# Nanobody variants against ribosomal protein bL25

The target is bL25, a protein of the large ribosomal subunit, from Aeromonadales.

Target sequence: MAITLDAVVRTDLGRGASRRLRREARIPAIIVAPGQETVSITLDEKKLIVAALKDEFYSETVTINLDGSAIAVKPVAMQRHPVTSRIIHVDFMRV

The binder is a 121-residue nanobody, starting from: QVQLQESGGGLVQAGGSLRLSCTTSGFTSDGGPHSWFRQAPGEEREFVGAILPDYDITDYADSVKGRFTISRDNAKNTFYLQMNSLKTEDTAVYYCARQSEGRYRLGYGVWGQGTQVTVSS

Folding the sequences together gives this model.
Amino acid sequence: MAITLDAVVRTDLGRGASRRLRREARIPAIIVAPGQETVSITLDEKKLIVAALKDEFYSETVTINLDGSAIAVKPVAMQRHPVTSRIIHVDFMRV
Amino acid sequence: QVQLQESGGGLVQAGGSLRLSCTTSGFTSDGGPHSWFRQAPGEEREFVGAILPDYDITDYADSVKGRFTISRDNAKNTFYLQMNSLKTEDTAVYYCARQSEGRYRLGYGVWGQGTQVTVSS
């Protein structure tokens, strides 16, 4: 079963986006590819948490919907808070 | 060293109930997902459900929704899987698992040894 996550391109820190992120529990992430610029995005925390419970999130291709485009990725790193285990950041690699 | 141990498996008739326990040892402050999986003979391991206490979230596979419930005993670092209205299709080895927190590890890195659940007709 394919996992799909909706994403928003991440804008500069310190704008109204910070208040919105805190209220809506958004998680920063990046999409990397060899020879291409890194894309900074945000993901909904609860949707990311539920997706990350499944084995296929780690073993199969994940689809990121960004601005109407589908990007095929795999997670390559996940940082969690050492005390709360809250997801802090996810790195994805374009496949 | 963190360890997980399942208990409570056994033989039960269809329509019956069984409660599995997952006891952690060596665990200090990791509040990440506590998950249950199962594996029937000849099948791939299947997600059953998880609880994320810090987020007040539970999630279940469609095949067990409404029949299985995951809960936590705060006093003993024990997580439970309450299985009701059991079917022969629920026959499997049940595992509890924790997700890895290492910088280079993804997915589930800590697993119990498993407990057999057999549902007879």

The target site combines a helical region from E45 to Y58, a strand from P75 to R80, and a loop from T84 to I87. All structures and binding outcomes here are computed, not measured. Each trial mutates the reference, the best binder so far, and is judged against it.

## Trial 1: L52D

Binder L52, in CDR2, rests against target I49 and L53. Does L52D compromise recognition of the target?

No, predicted recognition improves greatly, and this variant becomes the reference. D52 keeps both contacts. Elsewhere, binder R103 gains contact with target A77 and a backbone hydrogen bond to M78, while binder R45 and F47 lose their contacts. A small polar side chain may suit this spot near target R80 better than leucine.

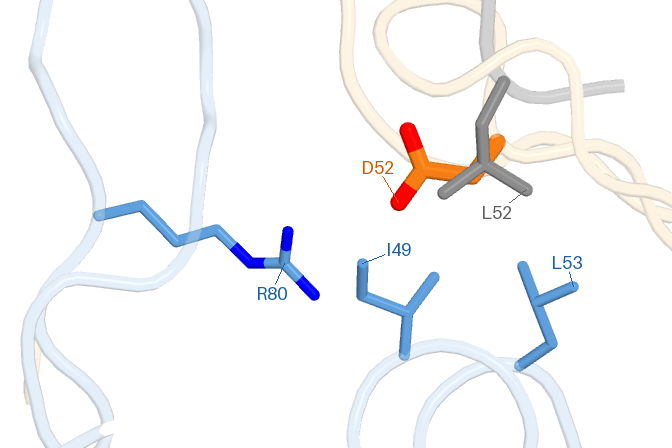
L52D beside target I49, L53 and R80, with the old side chain gray, the new one orange and target residues blue. These views use one predicted model apiece and draw its polar contacts as dashes; only those that persist from model to model count as bonds in the text.

## Trial 2: R103G

Binder R103, in CDR3, touches target A77 and pairs backbones with M78. In what direction, if any, would R103G move binding?

Downward, by prediction, so R103 stays. Glycine makes no steady target contact, and binder L106 loses target M78. Glycine's flexibility probably makes the loop harder to hold against the strand.

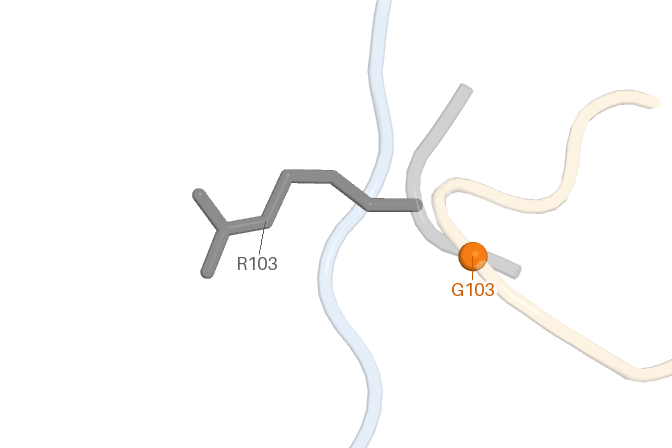
R103G, with the old binder laid onto the new pose and no target residue close enough to draw.

## Trial 3: D59E

Binder D59, in CDR2, forms a salt bridge with target K54. Tighter or looser binding after D59E?

Looser, in the model, and the reference stands. E59 touches target V50 instead of K54, and binder R103 loses target A77 and M78. The charge is unchanged, so the extra methylene may misplace the side chain.

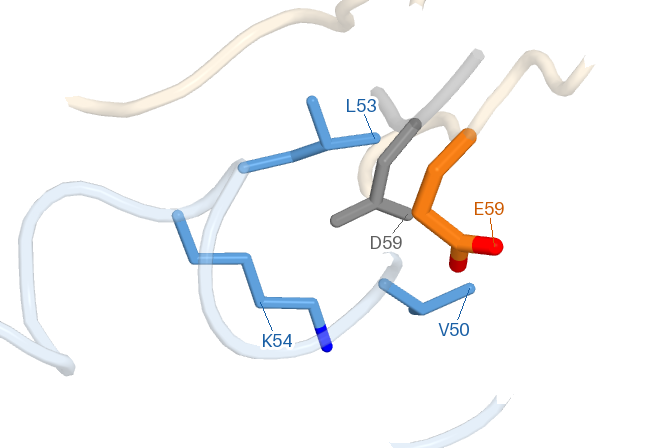
D59E with target V50, L53 and K54.

## Trial 4: Q99K

Binder Q99, in CDR3, hydrogen-bonds to target Y58, R80 and the backbone of A52. If the budget covers only variants that improve binding, does Q99K qualify?

It doesn't; predicted binding falls sharply, so Q99 stays. Lysine still touches target Y58 but makes none of those hydrogen bonds. An amide can both donate and accept, whereas lysine's side chain only donates and brings positive charge near target R80, which likely explains the drop.

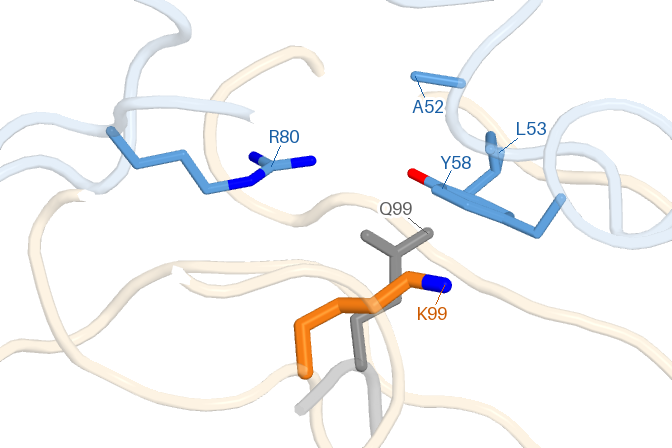
Q99K with target A52, L53, Y58 and R80.

## Trial 5: I57V/L106F

Binder I57, in CDR2, meets target K46 and I49. Binder L106, in CDR3, nestles against target Y58 and P75 through M78. Does I57V/L106F compromise recognition?

Yes, modelled recognition suffers badly, and both mutations are dropped. V57 only grazes target K46 and V50, F106 loses target M78, and binder R103 loses its backbone pairing. Valine may be too short or phenylalanine too bulky; the trial cannot separate them.

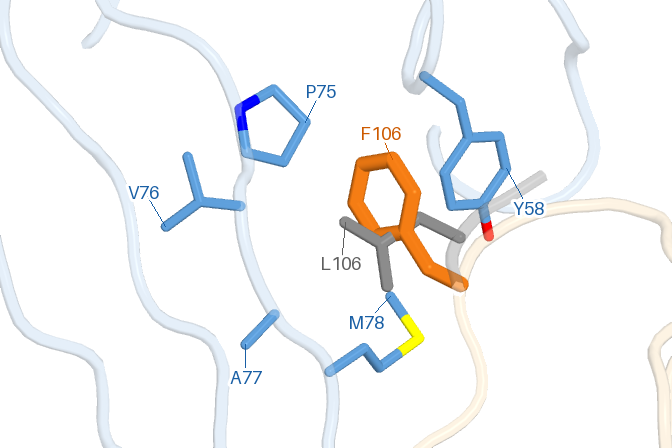
L106F with target Y58 and P75 through M78.

## Trial 6: I51L/Y108F

Binder I51, in CDR2, brushes target L53, while binder Y108, in CDR3, leans on that residue and hydrogen-bonds to its backbone. Which way, if any, would I51L/Y108F move binding?

Steeply downward, as computed, and the reference holds. L51 has no steady contact. F108 lies along target L53, K54, D55 and Y58 without the hydrogen bond, and binder Q99 loses its bond to target A52. The missing hydroxyl may matter, but I51L could also contribute.

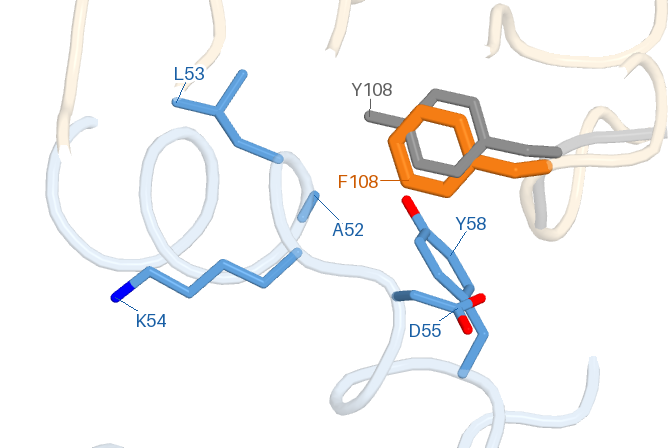
Y108F with target A52 through D55 and Y58.

## Trial 7: Y104H

Binder Y104, in CDR3, sits against target A77. Is binding tighter or looser after Y104H?

Looser, by prediction, so Y104 remains. Histidine touches target Q79 instead, and binder R103 loses target A77 and M78. The larger tyrosine ring may help seat this part of the loop.

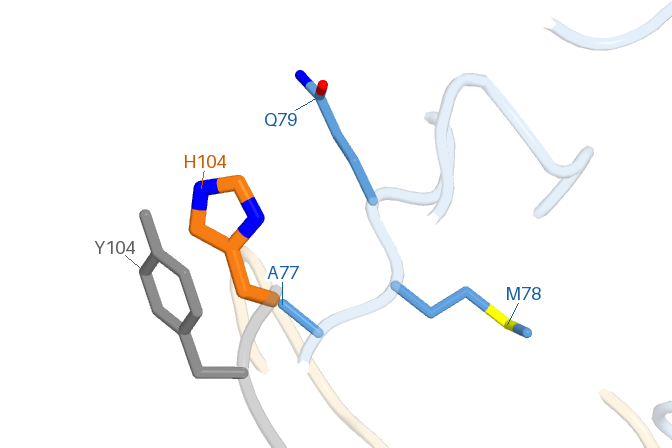
Y104H with target A77, M78 and Q79, the old binder laid onto the new pose.

## Trial 8: S29Y/D59Y

Binder S29, in CDR1, skims target P82, V83 and S85, and binder D59 pairs with target K54. Does S29Y/D59Y earn a place in a budget reserved for better binders?

It doesn't; predicted binding is about flat, and neither mutation is kept. Y29 only brushes target S85, while Y59 lies against target L53 and K54. Aromatic contact may offset the lost salt bridge.

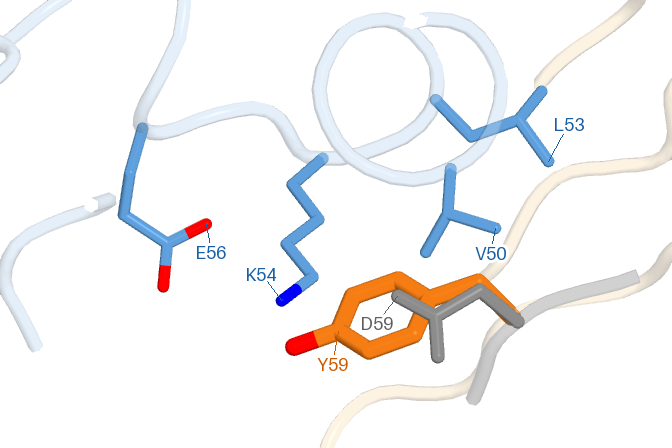
D59Y with target V50, L53, K54 and E56.

## Trial 9: G32N/L106I

Binder G32, in CDR1, makes faint contact with target S85, and binder L106 covers target Y58 and P75 through M78. Is recognition compromised by G32N/L106I?

No, it is predicted to improve, and both mutations enter the reference. N32 hydrogen-bonds to target S85, and I106 keeps leucine's partners. Binder I57 and D59 gain contact with target L53, although binder R103 loses its backbone pairing. The new hydrogen bond or isoleucine's shape could be responsible.

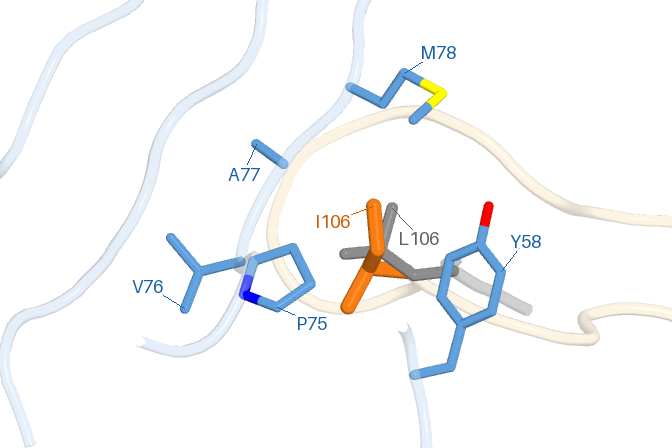
L106I with target Y58 and P75 through M78.

## Trial 10: D59W

Binder D59 now touches target L53 besides bridging to K54. In what direction, if any, does D59W shift binding?

Predicted binding stays about put, and D59 is retained. W59 rests on target L53 and K54 without a salt bridge. Together with the tyrosine and glutamate variants, this suggests that contact with K54 matters more here than negative charge.

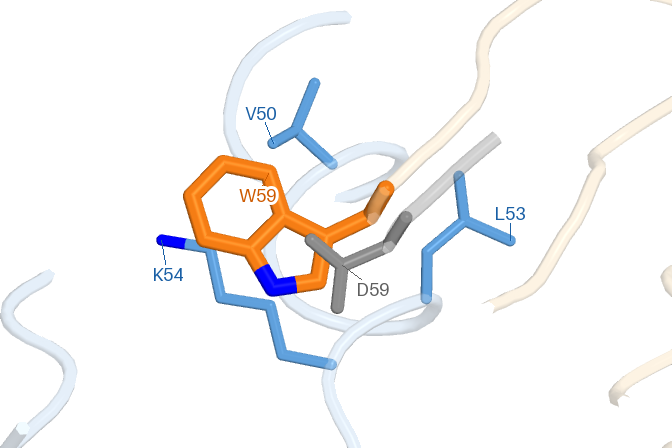
D59W with target V50, L53 and K54.

## Trial 11: N32L/P33S

In CDR1, binder N32 hydrogen-bonds to target S85 and binder P33 presses against target R80. Tighter or looser after N32L/P33S?

Looser, as modelled, so the pair is set aside. L32 contacts target R80 and S85 without the hydrogen bond, and S33 merely grazes target L53. Losing proline's rigid ring may unsettle CDR1, though neither mutation is tested alone.

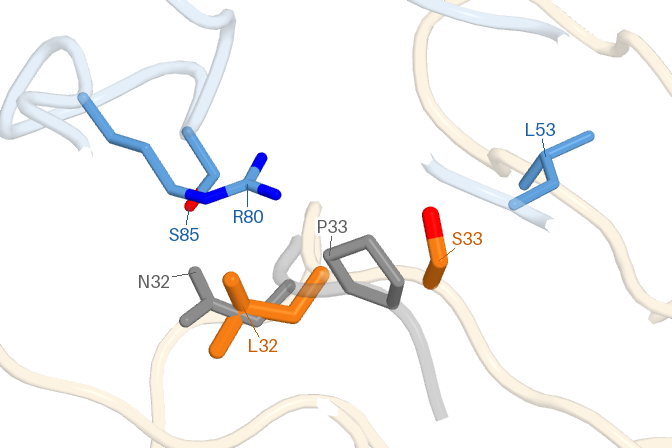
N32L/P33S with target L53, R80 and S85.

## Trial 12: N32L/D54A

Binder N32 bonds to target S85, and binder D54, in CDR2, forms a salt bridge with target R86. With funds only for improved binding, does N32L/D54A qualify?

It qualifies; predicted binding rises, giving a new reference. L32 only brushes target R80, while A54 fits against target S85 and R86. Binder S29 now hydrogen-bonds to target S85, and binder P33 regains target L53. Alanine may let the loops settle together. Since N32L also appears in the previous trial, the contrast points to D54A, keeping P33, or both.

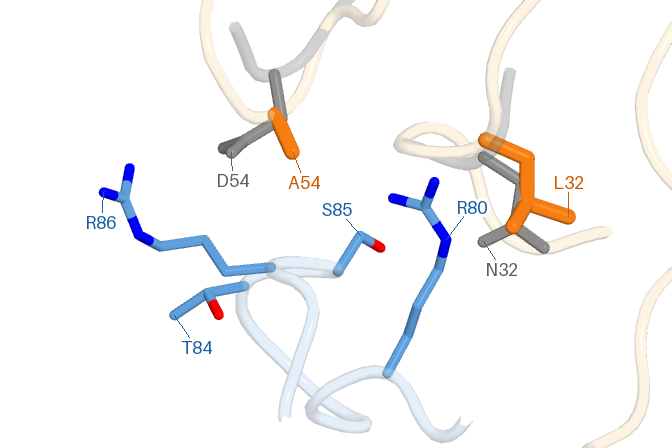
N32L/D54A with target R80, T84, S85 and R86.

## Trial 13: A50Y/I51M

In CDR2, binder A50 touches target L53, which binder I51 just reaches. Does A50Y/I51M compromise recognition?

No, computed recognition is essentially unaffected, and the reference stays. Y50 still meets target L53, and M51 has no steady contact. Position 50 apparently has room for a ring, which finds no additional partner.

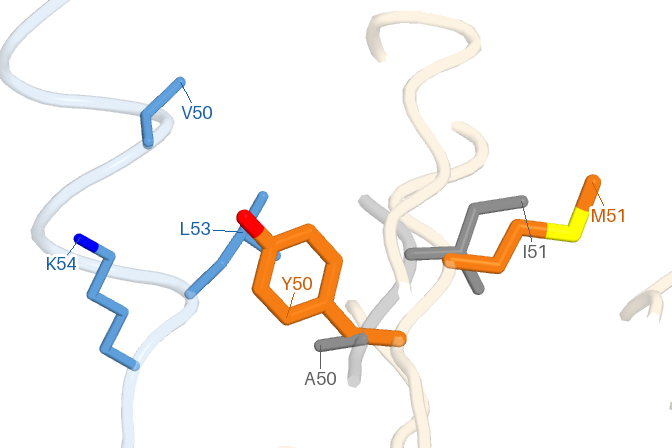
A50Y/I51M with target V50, L53 and K54.

## Trial 14: L32M/Y108I

Binder L32 lightly touches target R80, and binder Y108 holds target L53 through packing and a hydrogen bond. Where, if anywhere, would L32M/Y108I move binding?

Nowhere much, by prediction, so neither is adopted. M32 settles against target R80, while I108 loses target L53 and only skims D55. Either methionine compensates, or the tyrosine's hydrogen bond matters less than I51L/Y108F suggests.

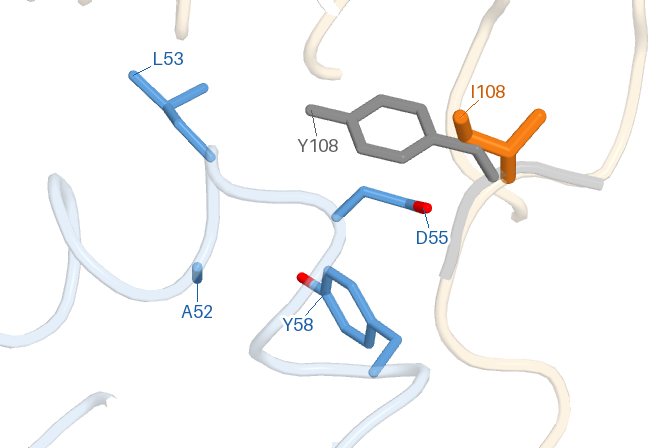
Y108I with target A52, L53, D55 and Y58.

## Trial 15: Y55D/R103Y

Binder Y55, in CDR2, lies against target E45, I49 and R86, hydrogen-bonding to E45 and the I87 backbone. Binder R103 pairs backbones with target M78 and touches Q79. Does Y55D/R103Y tighten or loosen binding?

It loosens predicted binding, and the reference stands. Binder D55 gains a salt bridge to target R86 but sits near the like charge of E45. Y103 keeps the backbone pairing, covers target A77 through Q79 and hydrogen-bonds to D91. The contacts make Y55D the likelier cause, without proving it.

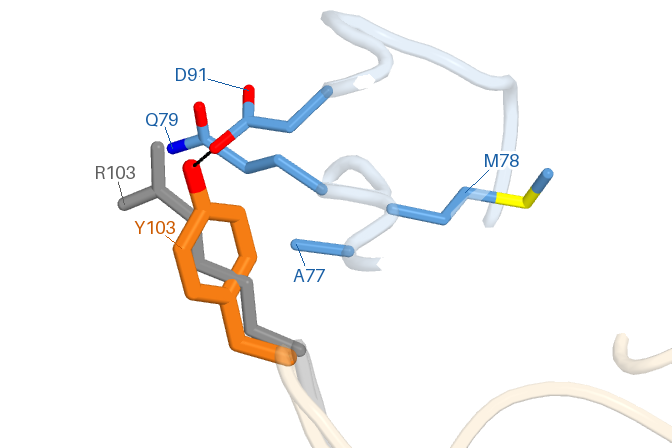
R103Y with target A77, M78, Q79 and D91.

## Trial 16: D52N/I106L

Binder D52 touches target I49 and forms a salt bridge with R80, while binder I106 meets target Y58 and V76 through M78. Would D52N/I106L qualify on a budget for improvements only?

It wouldn't; expected binding is about level, and the reference is unchanged. N52 contacts target I49 and L53 without the salt bridge, and L106 adds target P75. Small size and polarity may therefore count for more than charge at position 52.

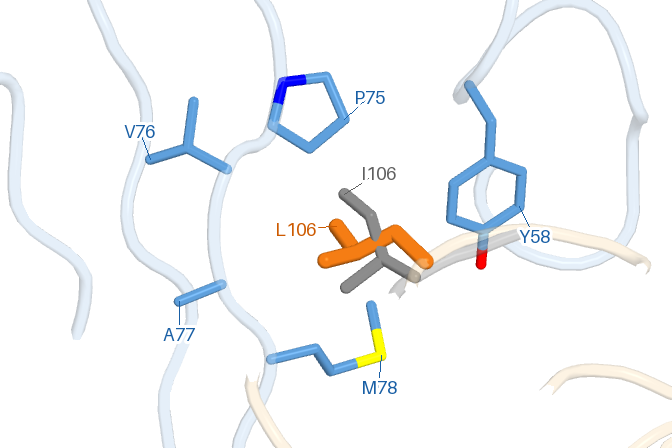
I106L with target Y58 and P75 through M78.

## The best design and what this target wants

The best design comes from trial 12. It carries G32L/L52D/D54A/L106I relative to the start, is predicted to bind far better, and has a confidently modelled interface.

Final sequence: QVQLQESGGGLVQAGGSLRLSCTTSGFTSDGLPHSWFRQAPGEEREFVGAIDPAYDITDYADSVKGRFTISRDNAKNTFYLQMNSLKTEDTAVYYCARQSEGRYRIGYGVWGQGTQVTVSS

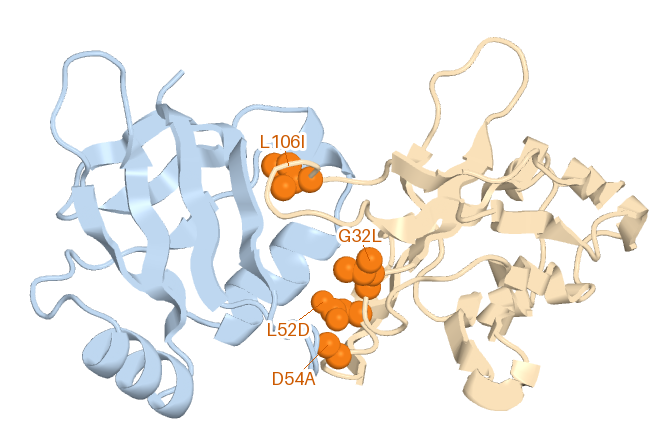
The final complex, with the target pale blue, the binder pale orange and side chains that differ from the start as orange spheres.

In CDR2, the predictions favor a small polar residue at binder position 52, near target I49 and R80; L52D is the only gain traced to a single mutation. They also favor keeping Y55 beside target E45, and alanine at 54, at least alongside leucine at 32. Position 59 accepts aspartate or an aromatic ring that stays against target K54.

In CDR3, they favor the hydrogen-bonding amide of Q99, leucine or isoleucine at 106 against target Y58 and the strand, and R103 and Y104 along target A77 through Q79. Binder P33 and Y108 both rest on target L53, though their individual importance is unresolved.

The predictions argue against lysine at binder position 99, glycine at 103, histidine at 104 and glutamate at 59. I57V/L106F, I51L/Y108F, N32L/P33S and Y55D/R103Y are disfavored as pairs. Several salt bridges can be given up without predicted cost, so this site appears to reward close fit and well-placed polar groups more than charge alone.